# A nanobody against a clostridial LexA DNA-binding domain protein

The target was the LexA repressor DNA-binding domain-containing protein from Clostridium.

Target sequence: MEKPKLVETAHAILNYIDSYTLEYGYSPTIREIGKAIGLKSTAAVYKHIQRLIRDGYLYKNHTCPRTLVVNKNPNDLLRDFLYRNDFRYKVENSKIIIDLK

Starting nanobody, numbered sequentially along the chain: QVQLQESGGGLVQPGGSLRLSCAASGSNIIAYEMGWYRQAPGKQRELVAAINVIGVTTYADSVKGRFTISRDNAKNTVYLQMNSLKPEDTAVYYCTARLWLFYGNYWGQGTQVTVSS

All structures and outcomes here were computed by prediction, and no binding was measured.

## CDR2 and the target helix around Tyr20

Trial 1 made the substitution Ile54Ser in the binder's CDR2, where isoleucine had rested against the target's Tyr16, Ser19, Tyr20 and Glu23. This was predicted to destabilize the complex severely, and no reliable pose emerged. Small, polar serine probably could not replace the branched hydrocarbon covering those tyrosines.

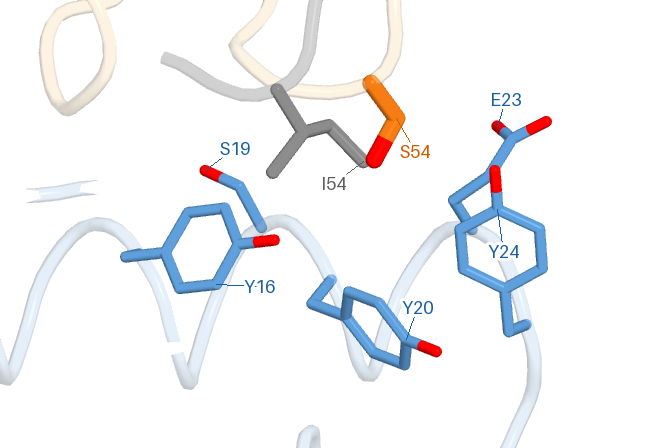
Ile54Ser beside target Tyr16, Ser19, Tyr20, Glu23 and Tyr24, with the old side chain gray, the new one orange and target residues blue. Throughout, dashed lines are the polar contacts of just the one model drawn; the text follows the consensus of the predictions, so the two can differ.

## The base of CDR3 and the target's Asp80 region

Trial 2 introduced Thr96Arg at the start of CDR3, where threonine had made no consistent target contact. The variant scored below the starting design. Arginine only grazed target Tyr83 and Asp86, while the nanobody shifted and its Leu101 left target Asp76 and Asp80. The long side chain may have disturbed the loop for little return.

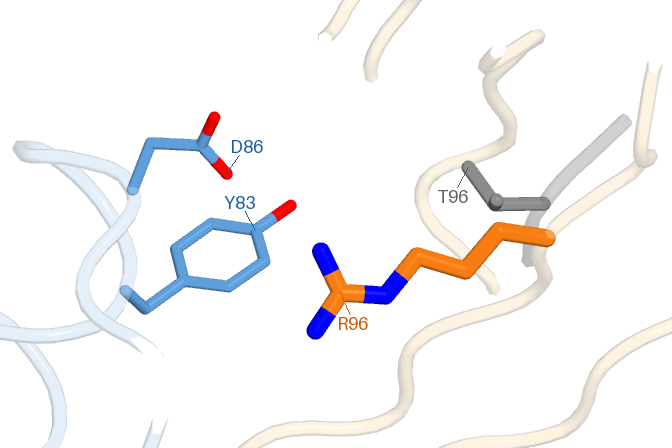
Thr96Arg with target Tyr83 and Asp86.

In trial 3, Arg98Tyr replaced a CDR3 arginine that formed a salt bridge with target Asp80 and lay against Tyr83, close to the positive Arg84. The substitution was computed to be favorable, and the variant became the current lead. In a shifted pose, tyrosine hydrogen-bonded to Asp80 and packed against both it and Tyr83. A neutral ring probably suited this patch of mixed charge because it could engage the aspartate without repelling Arg84.

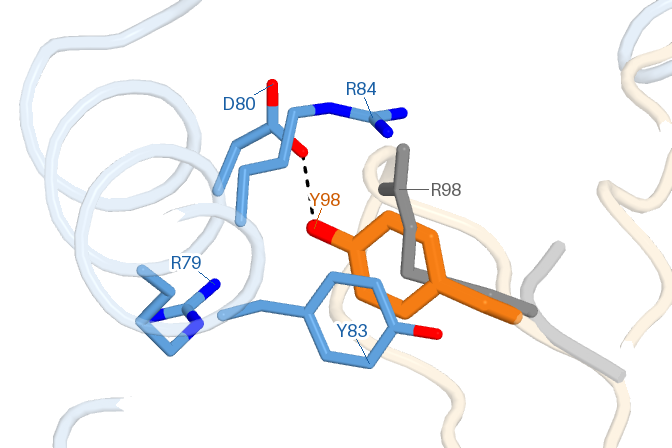
Arg98Tyr with target Arg79, Asp80, Tyr83 and Arg84.

Trial 4 paired Val53Tyr in CDR2 with Tyr98Asn. Valine had touched target Asn15, and the tyrosine had held Asp80 and Tyr83. The pair was expected to hurt badly, and the nanobody could not be placed with confidence. Crowding at 53 or loss of the ring at 98 could each have been responsible.

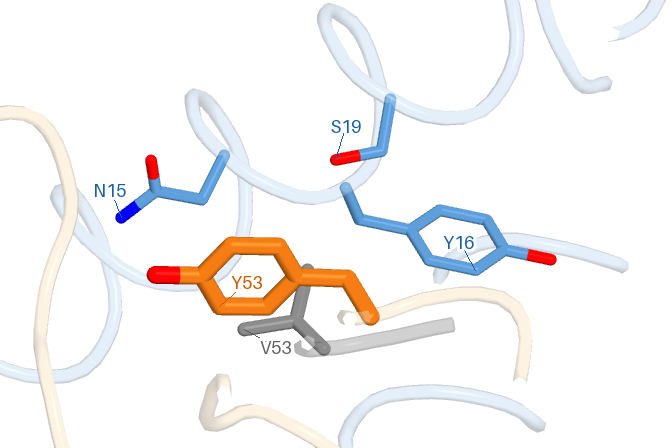
Val53Tyr with target Asn15, Tyr16 and Ser19.

## The tip of CDR3

Trial 5 combined Trp100Arg and Phe102Tyr. The tryptophan had hydrogen-bonded to target Asn15 and also contacted Val70, Lys72, Asp76 and Asp80; the phenylalanine had touched Leu6 and made a backbone hydrogen bond to Asp76. This variant scored far below the current lead. Arg100 formed salt bridges with target Asp18 and Asp80 but approached the like-charged Lys72, and Tyr102 lay against Leu6, His11, Leu14 and Tyr57. Elsewhere, binder Glu33 lost its salt bridge to target Arg84. The new ion pairs may have been a poor exchange for the broad indole, though neither substitution was tested alone.

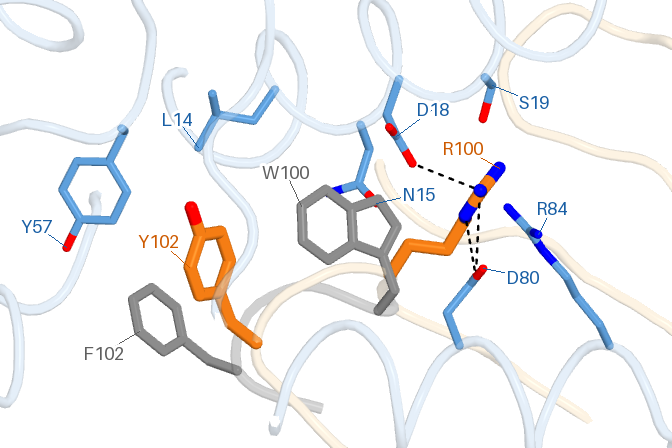
Trp100Arg and Phe102Tyr with target Leu14, Asn15, Asp18, Tyr57, Asp80 and Arg84.

Trial 6 made Phe102Leu and Asn105Asp, altering the same phenylalanine and a CDR3 asparagine that only brushed target Tyr83. Together they were predicted to stabilize the complex, and both entered the current lead. Leu102 met target His11, while Asp105 remained peripheral. Binder Leu99 and Leu101 gained contacts with target Asn15 and Leu14, respectively, so the benefit may have come from the loop settling differently.

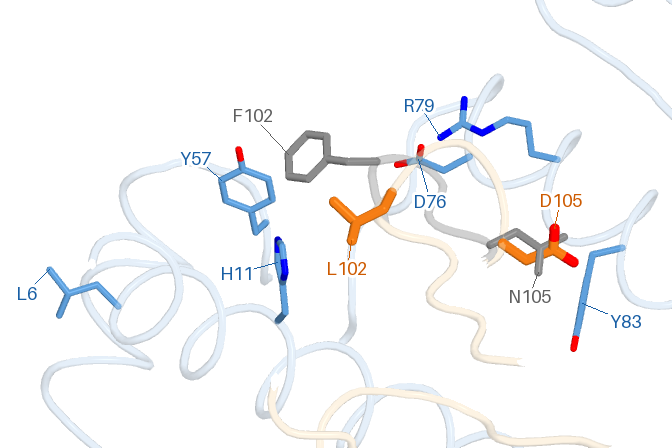
Phe102Leu and Asn105Asp with target Leu6, His11, Tyr57, Asp76, Arg79 and Tyr83.

## CDR1 and CDR3 around the target's His11

Trial 7 brought Asn28Ser and Ala31Gly into CDR1. The asparagine's backbone had hydrogen-bonded to target Glu8, while the alanine had packed against His11 and Ala12, with a backbone hydrogen bond to Asn15. The computed effect was strongly unfavorable. Ser28 scarcely reached Glu8, and Gly31 kept only the backbone bond. CDR1's hold on this helix seemed to have loosened.

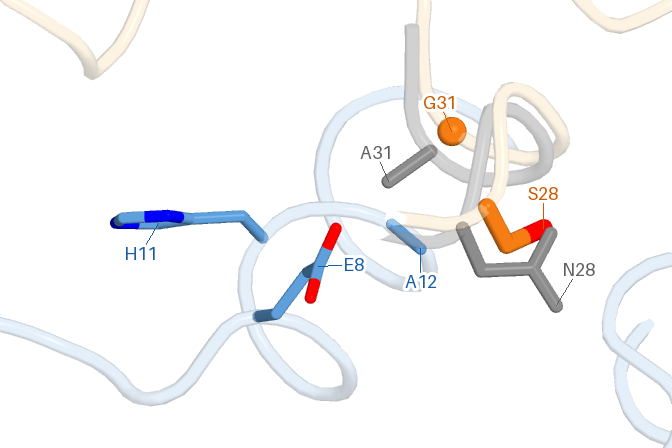
Ala31Gly and Asn28Ser with target Glu8, His11 and Ala12.

Trial 8 combined Ala31Gly with Leu99Ser and Leu101Trp. Alongside the alanine's contacts just described, Leu99 had touched target His11 and Asn15, and Leu101 had touched His11 and Leu14. The variant scored above the current lead and replaced it, carrying all three substitutions forward.

Ser99 hydrogen-bonded to target His11 and Asn15. Trp101 spread across Lys3, Leu6, His11, Leu14 and Tyr57, adding a backbone hydrogen bond to Lys3. Gly31 kept its bond to Asn15, and binder Asn28 gained another to Glu8. A small polar residue facing polar partners, with a large ring filling the mostly hydrophobic patch nearby, plausibly explained the gain, although credit could not be divided. Glycine at 31 was evidently tolerable in this setting.

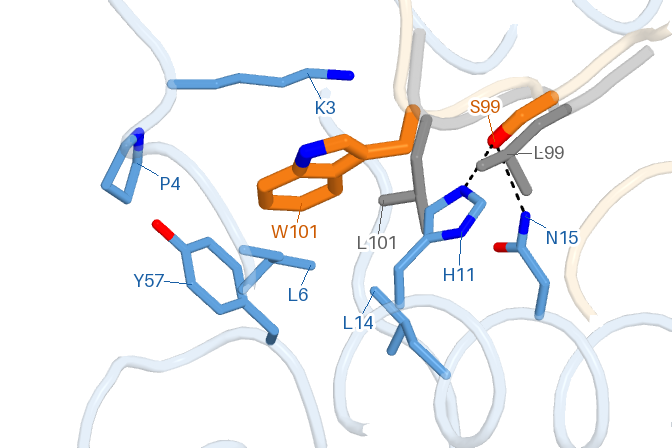
Leu101Trp and Leu99Ser with target Lys3, Leu6, His11, Leu14, Asn15 and Tyr57.

Trial 9 tested Trp100Pro. The tryptophan now packed against target Leu14, Val70, Lys72, Asp76 and Asp80, and hydrogen-bonded to Asn15, Asp18 and, through its backbone, Arg79. Proline was expected to hurt greatly. It retained only the Arg79 bond and the Asp80 contact, while binder Trp101 moved from target Lys3 toward Val70 and Lys72. The small, rigid ring probably left a space that its neighbor could fill only by leaving its own position.

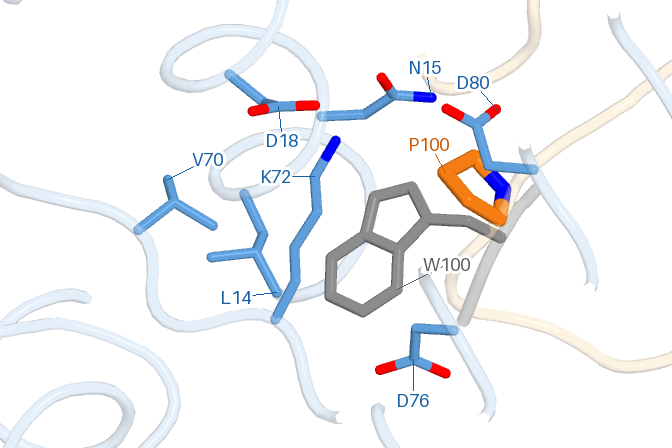
Trp100Pro with target Leu14, Asn15, Asp18, Val70, Lys72, Asp76 and Asp80.

In trial 10, Ser99Asp changed the serine that hydrogen-bonded to target His11 and Asn15. A large destabilization was predicted. Aspartate kept both bonds and pressed against His11, though binder Trp101 lost its backbone bond to target Lys3. The contacts hardly explained so large an effect; partly burying a charge may have been costly.

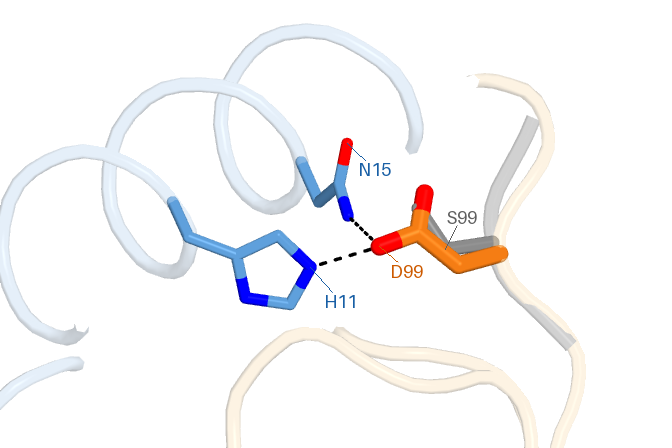
Ser99Asp with target His11 and Asn15.

## Across the CDR loops

Trial 11 comprised Asn28Leu, Tyr98Lys and Leu102Ala. Asn28 had hydrogen-bonded to target Glu8, Tyr98 had engaged Asp80 and Tyr83, and Leu102 had by now only skimmed Lys3 and Arg79. The combination was computed to be highly unfavorable. The pose shifted, Leu28 nearly lost Glu8, and Ala102 remained marginal. Lys98 stayed against Tyr83 but traded Asp80 for a salt bridge to Asp86, while binder Glu33 parted from target Arg84. The new salt bridge apparently could not offset the lost polar contacts.

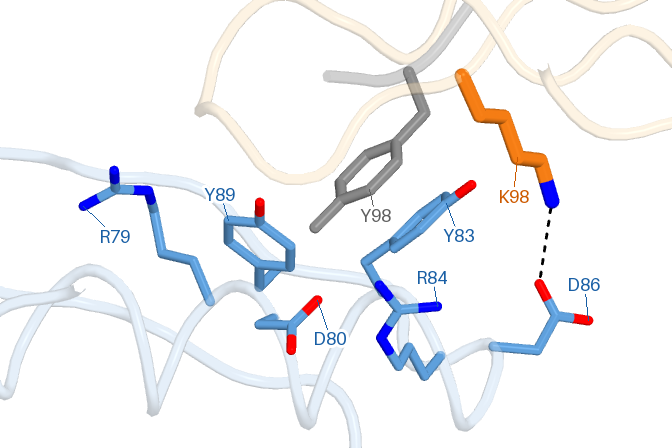
Tyr98Lys with target Arg79, Asp80, Tyr83, Arg84 and Asp86.

Trial 12 joined Ser27Ile, Asn28Tyr and Trp100Asp, replacing both CDR1 residues that hydrogen-bonded to target Glu8 and the tryptophan between Asn15 and Asp80. It scored far below the current lead and yielded no dependable pose. Aspartate at 100 would have faced target Asp18, Asp76 and Asp80, making repulsion plausible, but the CDR1 changes may also have contributed.

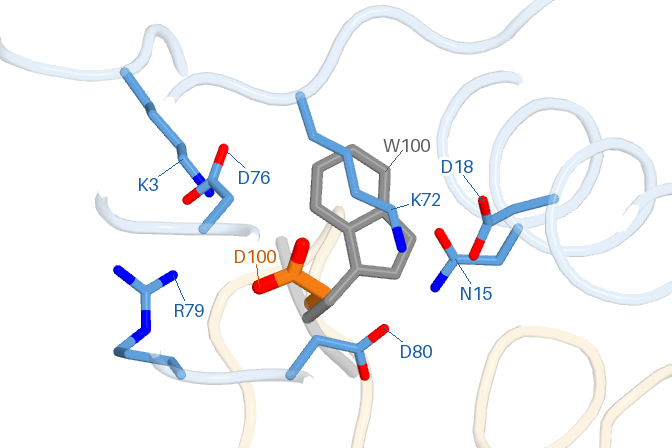
Trp100Asp, with the variant laid onto the earlier design's pose, near target Asn15, Asp18, Lys72, Asp76, Arg79 and Asp80.

Trial 13 made Ile30Met and Trp101Ile. The CDR1 isoleucine had touched target Ala12 and Ile37, and the tryptophan had covered the patch around Leu6, Leu14 and Tyr57. These substitutions were expected to hurt substantially. Met30 preserved its predecessor's contacts, whereas Ile101 reached only His11, making the lost ring the likelier cause.

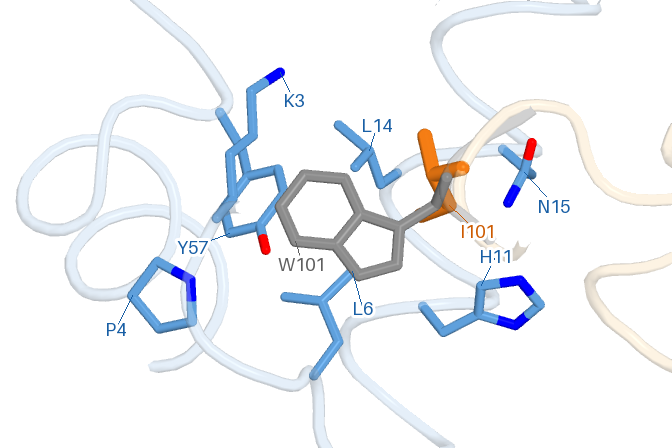
Trp101Ile with target Lys3, Leu6, His11, Leu14, Asn15 and Tyr57.

Trial 14 combined Gly31Glu, Tyr32Trp and Val53Leu. The glycine's backbone had bonded to target Asn15, the tyrosine had leaned on His11, and the valine had contacted Asn15 and Tyr16. The prediction was for severe destabilization, with no trustworthy pose. Every substitution added bulk against the same helix, so crowding was a reasonable guess.

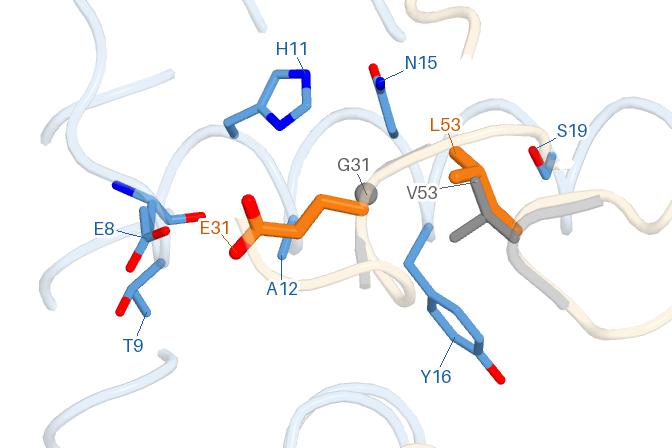
Gly31Glu and Val53Leu, with the variant laid onto the earlier design's pose, near target Glu8, His11, Ala12, Asn15 and Tyr16.

In trial 15, Ser99Gly and Trp100Tyr altered the serine bonded to target His11 and Asn15 and the tryptophan bonded to Asn15, Asp18 and Arg79. The pair scored well below the current lead, by a large margin. Both new residues made backbone hydrogen bonds to Arg79, and Tyr100 touched Lys72 and Asp80, but their links to His11, Asn15 and Asp18 were gone. Binder Asp105 gained a salt bridge to target Arg79, suggesting that the loop had leaned that way at the expense of the Asn15 helix.

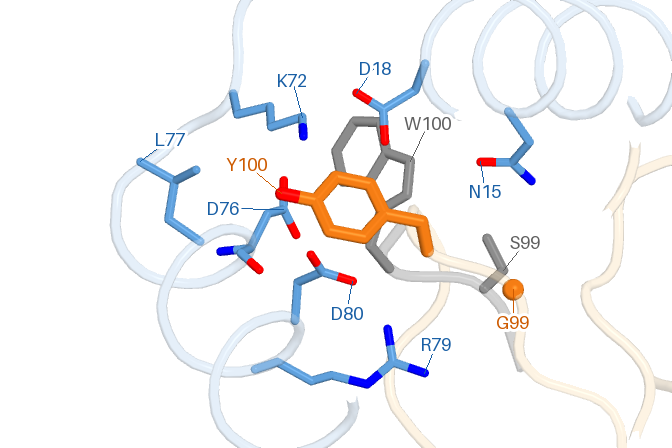
Trp100Tyr and Ser99Gly with target Asn15, Asp18, Lys72, Asp76, Arg79 and Asp80.

Trial 16 paired Ile54Tyr with Asp105Gly. Isoleucine still sat against target Tyr16, Ser19, Tyr20 and Glu23, while aspartate lightly touched Tyr83 and Tyr89. The computed result was very unfavorable, and the pose was unresolved. Tyrosine may have been too large for a site fitted by isoleucine, though glycine could also have loosened CDR3.

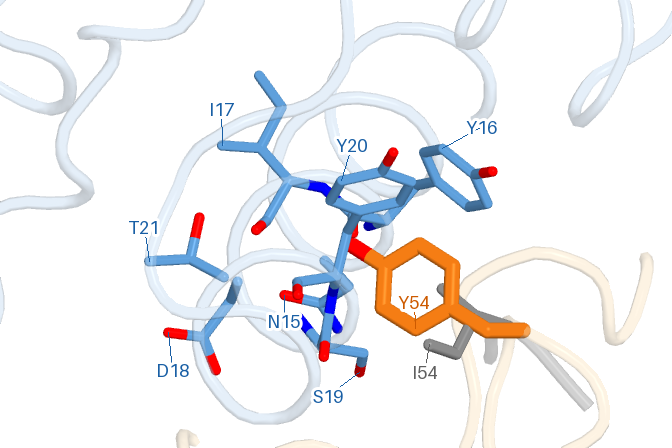
Ile54Tyr, with the variant laid onto the earlier design's pose, near target Asn15, Tyr16, Ser19 and Tyr20.

## The whole interface

The best design came from trial 8 and carried Ala31Gly, Arg98Tyr, Leu99Ser, Leu101Trp, Phe102Leu and Asn105Asp. It scored far above the start, with a confidently predicted interface.

Final nanobody: QVQLQESGGGLVQPGGSLRLSCAASGSNIIGYEMGWYRQAPGKQRELVAAINVIGVTTYADSVKGRFTISRDNAKNTVYLQMNSLKPEDTAVYYCTAYSWWLYGDYWGQGTQVTVSS

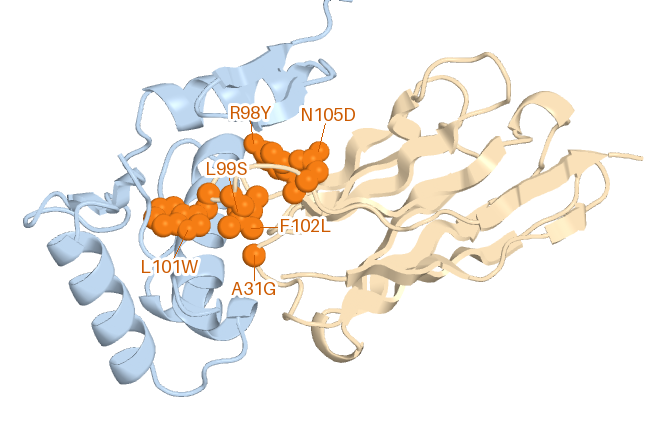
The final complex, with the target pale blue, the binder pale orange and side chains that differ from the start as orange spheres.

The predictions favored a CDR3 with a neutral aromatic at 98 against target Asp80 and Tyr83, and a small, uncharged hydrogen-bonding residue at 99 for His11 and Asn15. They favored tryptophans at 100, spanning target Asn15 and Asp18 to Asp80, and at 101, covering Leu6, Leu14 and Tyr57. In CDR2, they favored isoleucine at 54 against the target's tyrosines.

With less certainty, since the evidence came from combined substitutions, they favored polar residues at binder positions 27 and 28 for target Glu8, and compact ones at 31 and 53. Binder Glu33 paired with target Arg84, while 102 and 105 ended at the margins. The predictions argued against replacing Trp100 or Trp101, adding bulk against the Asn15 helix, or placing charges at 96 and 98 through 100, even where a salt bridge could form.